# Designing a minibinder against an exo-alpha-sialidase

The target is an exo-alpha-sialidase from a Chloroflexota bacterium, possibly a single domain of it.

Target sequence: MRFGTTYFVTAYGTTPDGGRGYVFRSSDGGATWGYAAGIPDAALSVAFVTASRWLQVIVPGQSLETTGAGKTWHLDASDYSQAAPITPEVVFGDASTGYATVRGSIQRTEDGGAHWIMIHTPGVSQPG

Starting binder: MKVRIIRAGIVDKTIYVEVELDDKIVELDLSLNGDTWTMRAKDDLDDDVLISVLEALIDFLESQ

In silico complex, binder last:
């Protein structure tokens, strides 16, 4: 993820006993990299909303939020919900507008992740 | 702690890496997908060890 010359890489480690997640940051356009923060829930993707504001969407109805580039995290209220038992992929195009995708369903927020609306449903249920 | 990359190669979209960490060899498999890296370690490693290895690998792969 890129914000001018600030770049992010998320790294997830798979081990027999569980997962680990780390954020690495470059402030010089990718020329040098350093450890930035741990990911609170290694089962969830990180949505980089701005260079300092990141989210992990929790189903149902919450998000983990940092406004300090991962130094501290807190729970926010959110109306996000989904039927699928897997985590969504979440991406923001700017500080307000983001999309969450799971199994072809698409939801959109326009207020930074507090309220989400369904904008695409992938299809019709099969009979029987 | 000193991290030195001994060997790295690419096999079928997976990067394999051997890293010397103090006096032992650590082997990792990496999968790169845009800005998301996934790694698999054969042994359990502490967070500070994994972080140091991943930091060195990012710097290694971005250097020419």
């Amino acid at each position: 993820m890129r914000f001018g010359t600030t770049y992010f890489v998320t790294a997830y480690g798979t081990t027999p006993d569980g997962g680990r997640g780390y954020v690495f940051r470059s402030s010089d356009g990718g020329a040098t990299w350093g450890y930035a923060a741990g990911i609170p829930d290694a089962a969830l993707s990180v949505a980089f909303v701005t260079a300092s504001r990141w989210l992990q969407v929790i189903v149902p109805g919450q998000s983990l939020e940092t406004t300090g580039a991962g130094k501290t995290w807190h729970l926010d209220a959110s109306d996000y919900s989904q039927a699928a038992p897997i985590t969504p992929e979440v991406v923001f195009g700017d500080a307000s507008t983001g999309y969450a995708t799971v199994r072809g369903s698409i939801q959109r927020t326009e207020d930074g992740g507090a309220h989400w609306i369904m904008i695409h449903t992938p299809g019709v249920s099969q009979p029987g | 702690m000193k991290v030195r990359i001994i060997r790295a190669g690419i096999v079928d979209k997976t990067i394999y890496v051997e890293v010397e960490l103090d006096d032992k060899i650590v082997e990792l498999d990496l999968s790169l997908n845009g800005d998301t890296w996934t790694m698999r370690a054969k042994d359990d490693l502490d967070d500070d060890v994994l972080i140091s290895v991943l930091e060195a690998l990012i710097d290694f792969l971005e250097s020419q």

All structures and binding outcomes here are computational predictions, and none has been measured.

## The binder's pairing strand and neighboring loops

What happens when the first candidate changes the binder's aspartate 35 to glutamine?

Result: It ranks about the same, so the starting binder remains the working design. This loop residue loses a hydrogen bond to the backbone of target Met1 but keeps its backbone pairing with target Thr10. The Met1 bond appears dispensable.

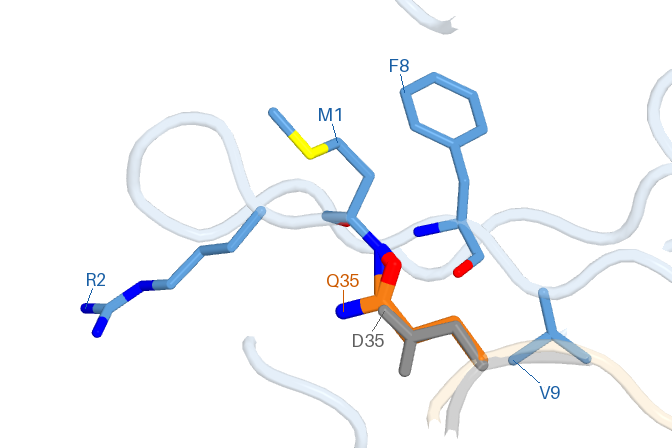
Aspartate 35 to glutamine near target Met1, Phe8 and Val9, with the old side chain gray, the new one orange and target residues blue. Only one of the repeated predictions is pictured each time, with dashes for its possible hydrogen bonds; the description keeps to bonds found in a majority of the models.

How does the binder's fourth strand respond to methionine 39 to aspartate?

Result: The candidate is a far poorer predicted binder. Met39 pairs its backbone with target Tyr12 and Thr14, whereas with aspartate no reliable binding arrangement emerges. Aspartate generally fits strands poorly, and its charge may be costly to bury.

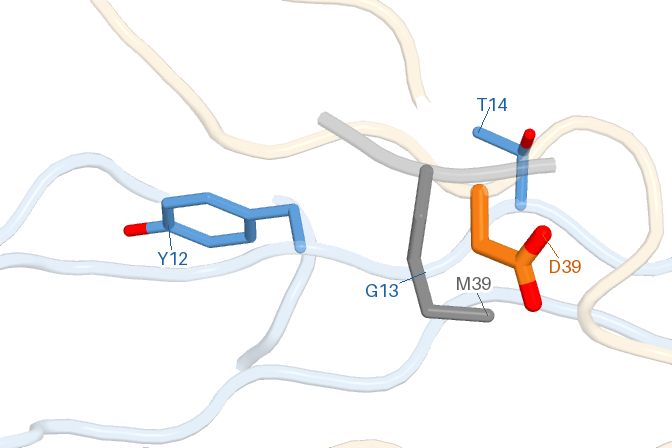
Methionine 39 to aspartate, overlaid on the earlier pose beside target Tyr12, Gly13 and Thr14.

What about arginine 40 to lysine, aspartate 44 to glutamine and isoleucine 51 to leucine together?

Result: This candidate ranks far worse, and its placement becomes uncertain. In the working design, Arg40 grazes target Thr14, Asp44 lies near the like-charged target Asp17, and helix residue Ile51 rests against target Tyr22, Phe24 and Tyr35. Reshaping that hydrophobic contact could be costly, but no edit is tested alone.

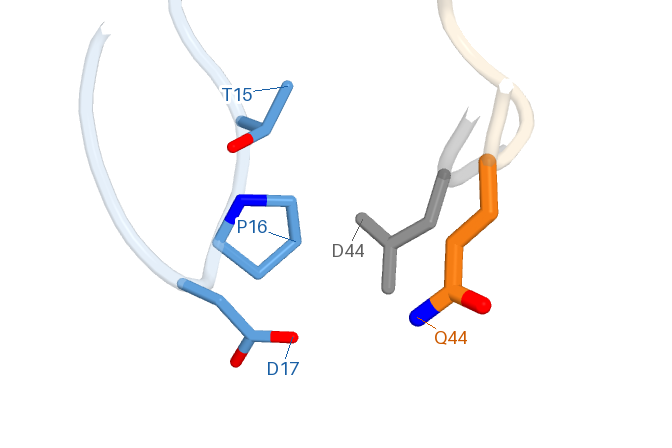
Aspartate 44 to glutamine, overlaid on the earlier pose near target Thr15, Pro16 and Asp17.

## The helix and the target's aromatic patch

How does glutamate 55 to leucine fare in the binder's helix?

Result: The candidate is a better predicted binder and becomes the working design. Glu55 lies against target Phe24 and Gly34 and hydrogen-bonds to the backbone of target Tyr35. Leucine gives up that bond but adds contact with target Trp33. A nonpolar side chain probably suits these rings better than a charge that must shed water.

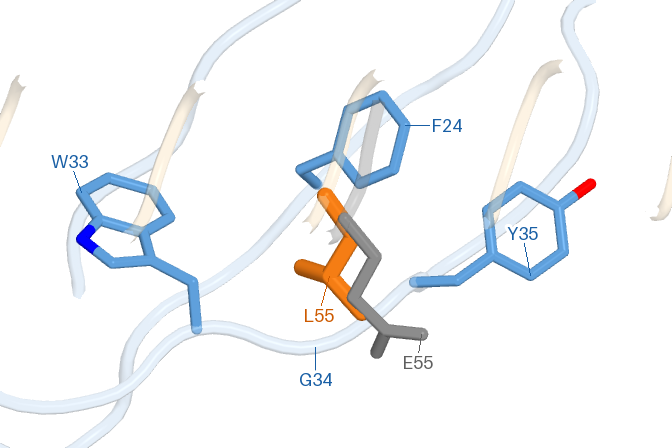
Glutamate 55 to leucine among target Phe24, Trp33, Gly34 and Tyr35.

What follows from arginine 40 to glycine with aspartate 59 to arginine?

Result: The ranking hardly moves, and the working design stays. Position 40 still only brushes target Thr14, while Arg59 keeps the hydrogen bond to target Trp33's backbone despite the reversed charge. Neither original side chain seems essential.

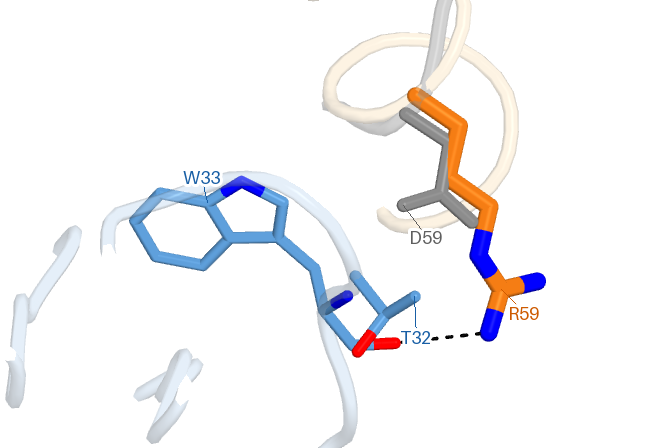
Aspartate 59 to arginine beside target Thr32 and Trp33.

Where do aspartate 43 to leucine, leucine 45 to glutamate and isoleucine 58 to alanine lead?

Result: They give a far poorer predicted binder, with no dependable docked structure. Before the edits, Asp43 skims target Thr15 and Pro16, Leu45's backbone bonds to target Arg20, and Ile58 nestles against target Val9, Phe24 and Trp33. Alanine probably leaves that patch underfilled, although the loop edits may contribute.

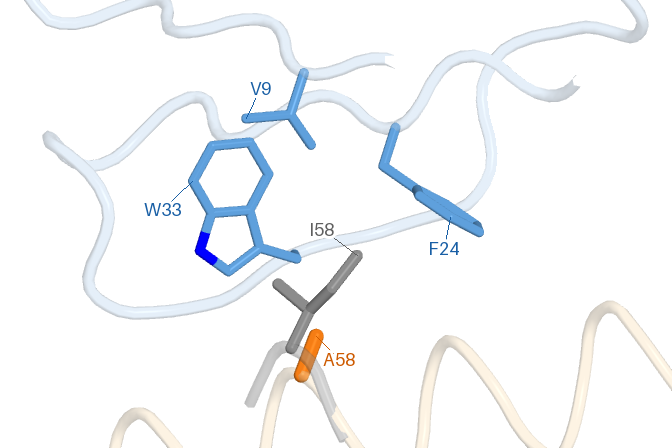
Isoleucine 58 to alanine facing target Val9, Phe24 and Trp33.

And leucine 45 to tyrosine, isoleucine 58 to glutamate and aspartate 59 to asparagine?

Result: The candidate ranks far worse and docks differently. Position 58 leaves the hydrophobic patch to form a salt bridge with target Arg20, while positions 45 and 59 lose their bonds to target Arg20 and Trp33. Both candidates that replace Ile58 also replace Leu45, so either loss could be responsible.

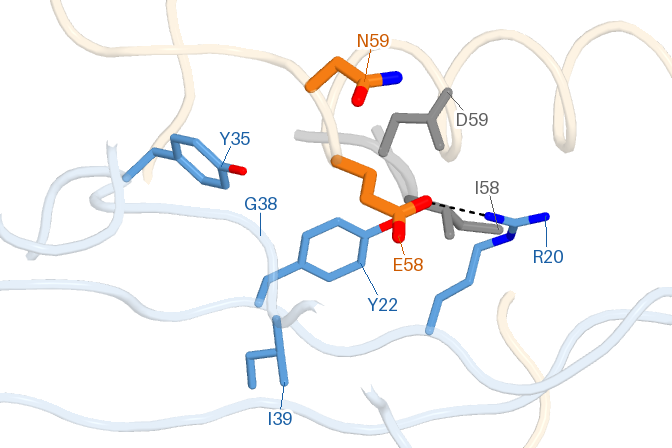
Isoleucine 58 to glutamate and aspartate 59 to asparagine, with the earlier binder overlaid, near target Arg20, Tyr22 and Tyr35.

What is the effect of alanine 41 to glutamine, leucine 54 to phenylalanine and aspartate 59 to glutamate?

Result: Predicted binding is about level, so the working design stands. Phe54 keeps leucine's contacts with target Tyr22 and Phe24 and also touches Ala11 and Tyr12. Gln41 hydrogen-bonds to target Thr14, but the backbones of binder residues 39 and 41 stop pairing with it, and Glu59 only grazes target Trp33. Gains and losses may cancel.

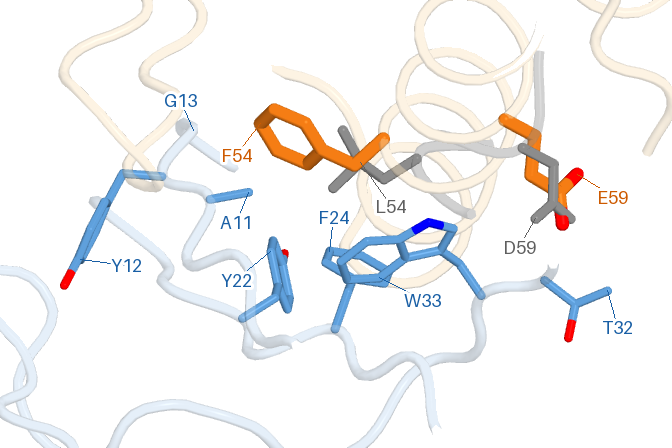
Leucine 54 to phenylalanine and aspartate 59 to glutamate near target Ala11, Tyr22, Phe24 and Trp33.

## The helix around target Arg20 and Tyr22

How do aspartate 47 to glutamate and leucine 50 to glutamine compare?

Result: This candidate ranks better, and both edits enter the working design. Glu47 preserves the salt bridge to target Arg20 but drops the hydrogen bond to target Tyr22. Where Leu50 only leans on those residues, Gln50 hydrogen-bonds to target Tyr22 and the backbone of target Thr14, as binder residues 39 and 41 release Thr14. An amide plausibly suits this partly polar spot, though the edits share the credit.

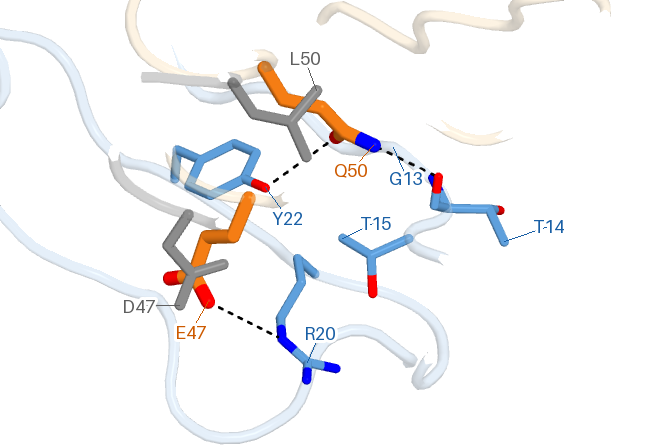
Leucine 50 to glutamine and aspartate 47 to glutamate near target Thr14, Arg20 and Tyr22.

What comes of aspartate 44 to asparagine, leucine 54 to phenylalanine and leucine 57 to isoleucine?

Result: The candidate is a poorer predicted binder. Asn44 adds a hydrogen bond to target Thr15's backbone, Phe54 reaches target Tyr12, and position 57 stays clear of the target. However, binder Trp37 and Ile58 lose touch with target Val9, perhaps because the larger ring shifts the packing.

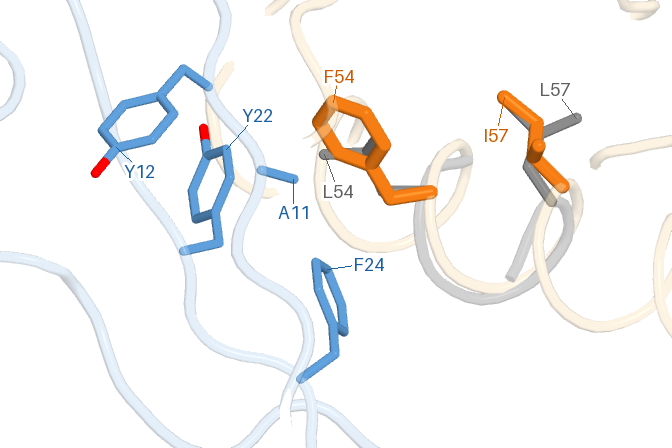
Leucine 54 to phenylalanine and leucine 57 to isoleucine near target Ala11, Tyr12, Tyr22 and Phe24.

What if the edits are methionine 39 to leucine, aspartate 46 to serine and glutamate 47 to aspartate?

Result: It ranks far worse. Leu39 still pairs with target Tyr12, Ser46 loses only a glancing touch on target Thr15 and Pro16, and Asp47 keeps the salt bridge to target Arg20 and regains the Tyr22 bond. These contacts do not explain so large a drop.

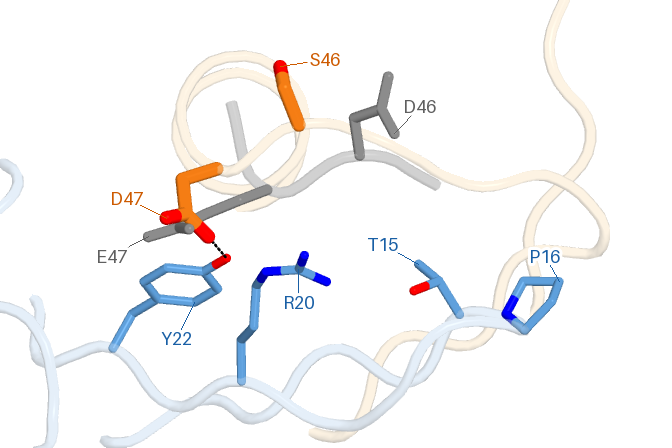
Glutamate 47 to aspartate and aspartate 46 to serine near target Thr15, Pro16, Arg20 and Tyr22.

## The rim and center of the interface

How does the design respond to leucine 21 to alanine with glutamate 62 to alanine?

Result: The candidate ranks much the same and is not kept. Binder position 21 has no lasting target contact either way. Near the helix end, Glu62 rests on target Trp33, which alanine scarcely reaches, suggesting that this contact matters little.

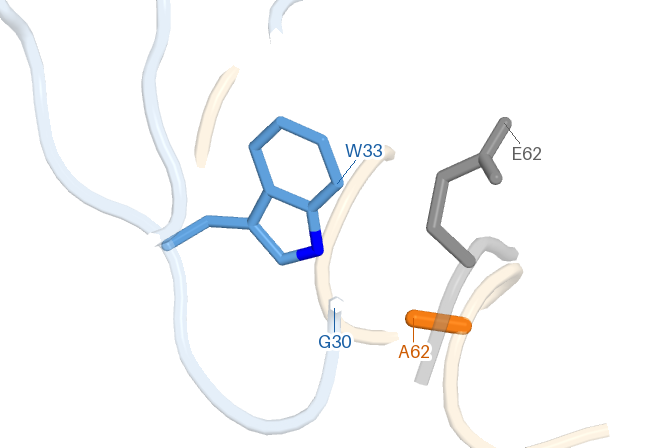
Glutamate 62 to alanine near target Gly30 and Trp33.

What does leucine 54 to phenylalanine do alone?

Result: It makes a poorer predicted binder, and leucine stays. The ring retains contact with target Ala11, Tyr22 and Phe24 and adds Tyr12, so an extra contact is no guarantee of a better fit. Crowding is possible; the earlier level outcome came with Leu50 still present and with companion edits that may have compensated.

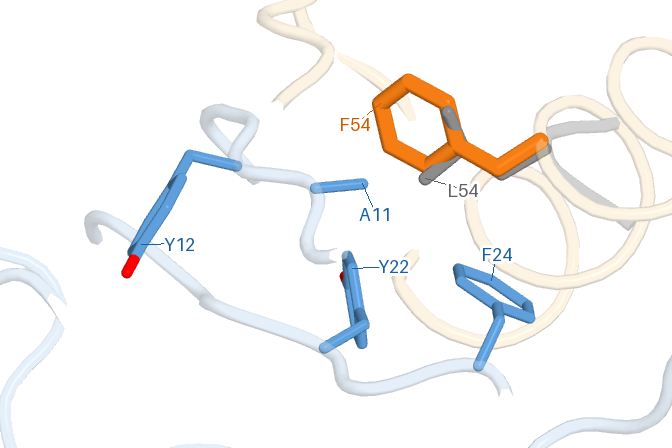
Leucine 54 to phenylalanine against target Ala11, Tyr12, Tyr22 and Phe24.

How do isoleucine 10 to arginine, threonine 38 to tyrosine and glutamate 62 to alanine perform together?

Result: They yield a better predicted binder, which becomes the working design. Position 10 stays off the target, and Ala62 lets go of target Trp33. Tyr38 lies against target Tyr12, which threonine only brushes, and binder Met39 and Ala41 regain backbone pairing with target Thr14. Aromatic packing that steadies the strand is a plausible cause, but Tyr38 is not tested separately.

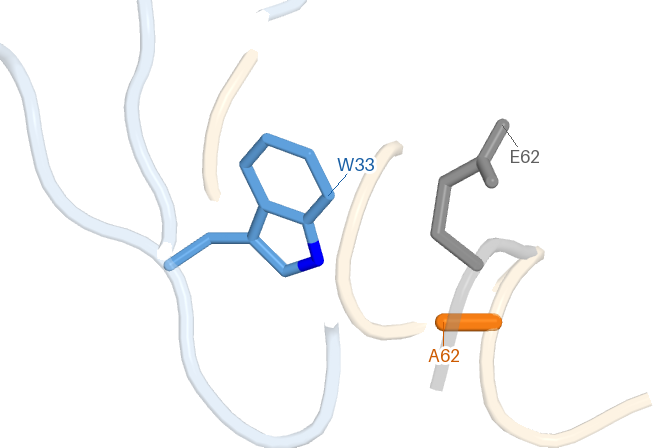
Glutamate 62 to alanine beside target Trp33.

What happens with tryptophan 37 to isoleucine?

Result: The ranking is essentially unchanged, and Trp37 remains. Isoleucine, a good strand former, keeps both the packing against target Val9 and Ala11 and the backbone bonds to Thr10 and Tyr12. A large ring appears unnecessary here.

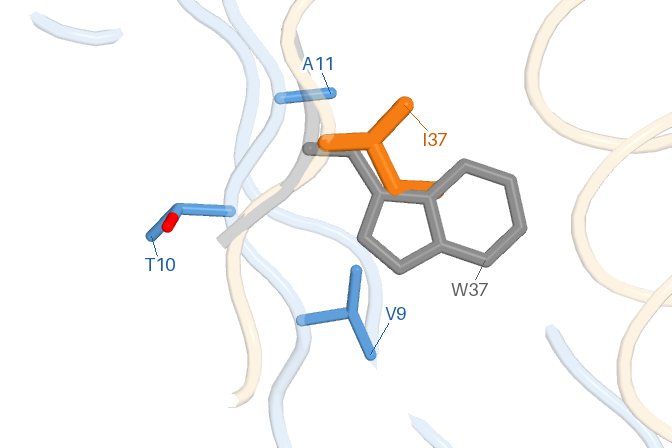
Tryptophan 37 to isoleucine over target Val9, Thr10 and Ala11.

What about combining leucine 21 to alanine, leucine 54 to phenylalanine and aspartate 59 to glutamate?

Result: This candidate ranks worse. Position 21 remains off the target and position 59 still skims target Trp33, while Phe54 adds target Tyr12 and Gly13. Phenylalanine is the likeliest cause, since it also lowers the ranking alone.

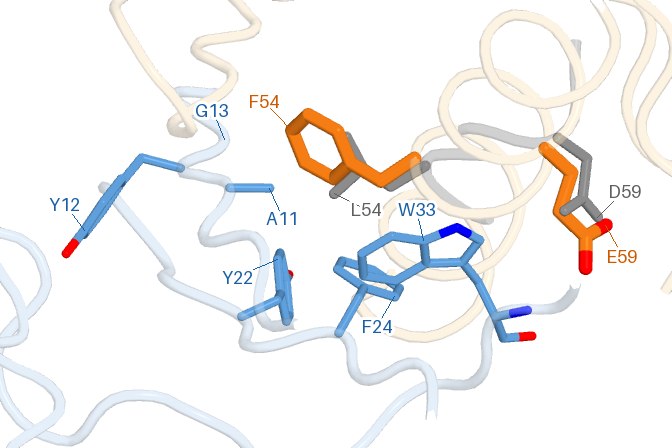
Leucine 54 to phenylalanine and aspartate 59 to glutamate near target Tyr12, Gly13, Phe24 and Trp33.

How do aspartate 43 to glutamate and aspartate 44 to asparagine fare in the loop?

Result: Predicted binding stays level, and neither edit is kept. Position 43 still grazes target Thr15 and Pro16. Asn44 keeps its contacts with target Pro16 and Asp17 while removing the like-charge pairing, suggesting that the repulsion costs little.

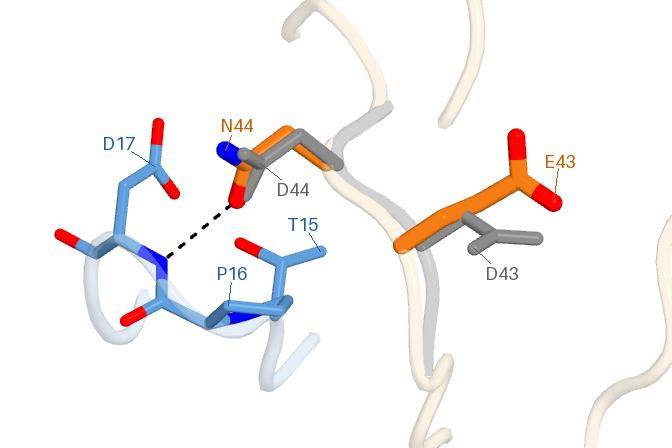
Aspartate 44 to asparagine and aspartate 43 to glutamate beside target Thr15, Pro16 and Asp17.

What follows from the binder's asparagine 33 to aspartate with aspartate 59 to glutamate?

Result: The candidate ranks about equally, leaving the working design in place. Binder position 33 has no stable target contact before or after. The longer Glu59 lies against target Trp33 and bonds to its backbone, but this rim contact apparently adds little.

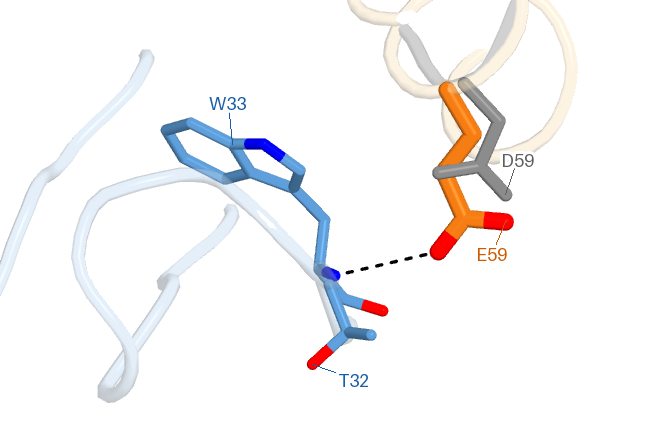
Aspartate 59 to glutamate near target Thr32 and Trp33.

## What this target wants

The best design carries Arg10, Tyr38, Glu47, Gln50, Leu55 and Ala62. It ranks far better than the start, and its interface is confidently predicted.

Final binder: MKVRIIRAGRVDKTIYVEVELDDKIVELDLSLNGDTWYMRAKDDLDEDVQISVLLALIDFLASQ

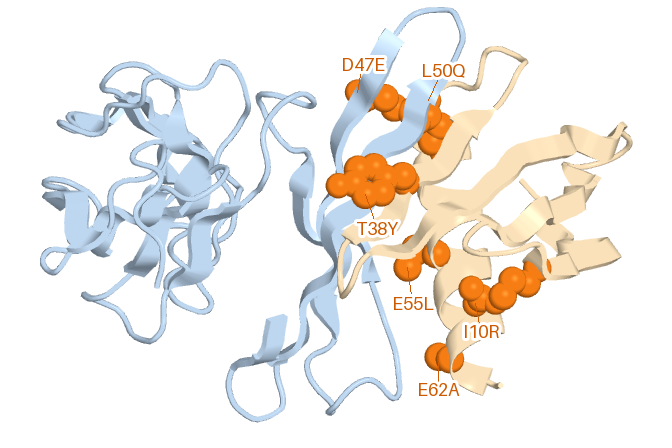
The whole final complex, with the target pale blue, the binder pale orange and side chains that differ from the start as orange spheres.

The predictions favor a binder whose residues 35 to 41 pair backbone to backbone with target Thr10, Tyr12 and Thr14. Along that strand, they support tryptophan or isoleucine at 37, methionine at 39 and probably tyrosine at 38.

On the helix, they favor aliphatic Ile51, Leu54, Leu55 and Ile58 covering target Tyr22, Phe24 and Trp33. The polar end does well with Glu47 facing target Arg20 and Gln50 bonding to target Tyr22. Binder positions 35, 40, 59 and 62 appear more forgiving.

The predictions argue against aspartate at 39, glutamate at 55 and phenylalanine at 54 alongside Gln50. Replacing Leu45 or Ile51, or making position 58 small or charged, also looks risky, although that evidence comes only from combined edits.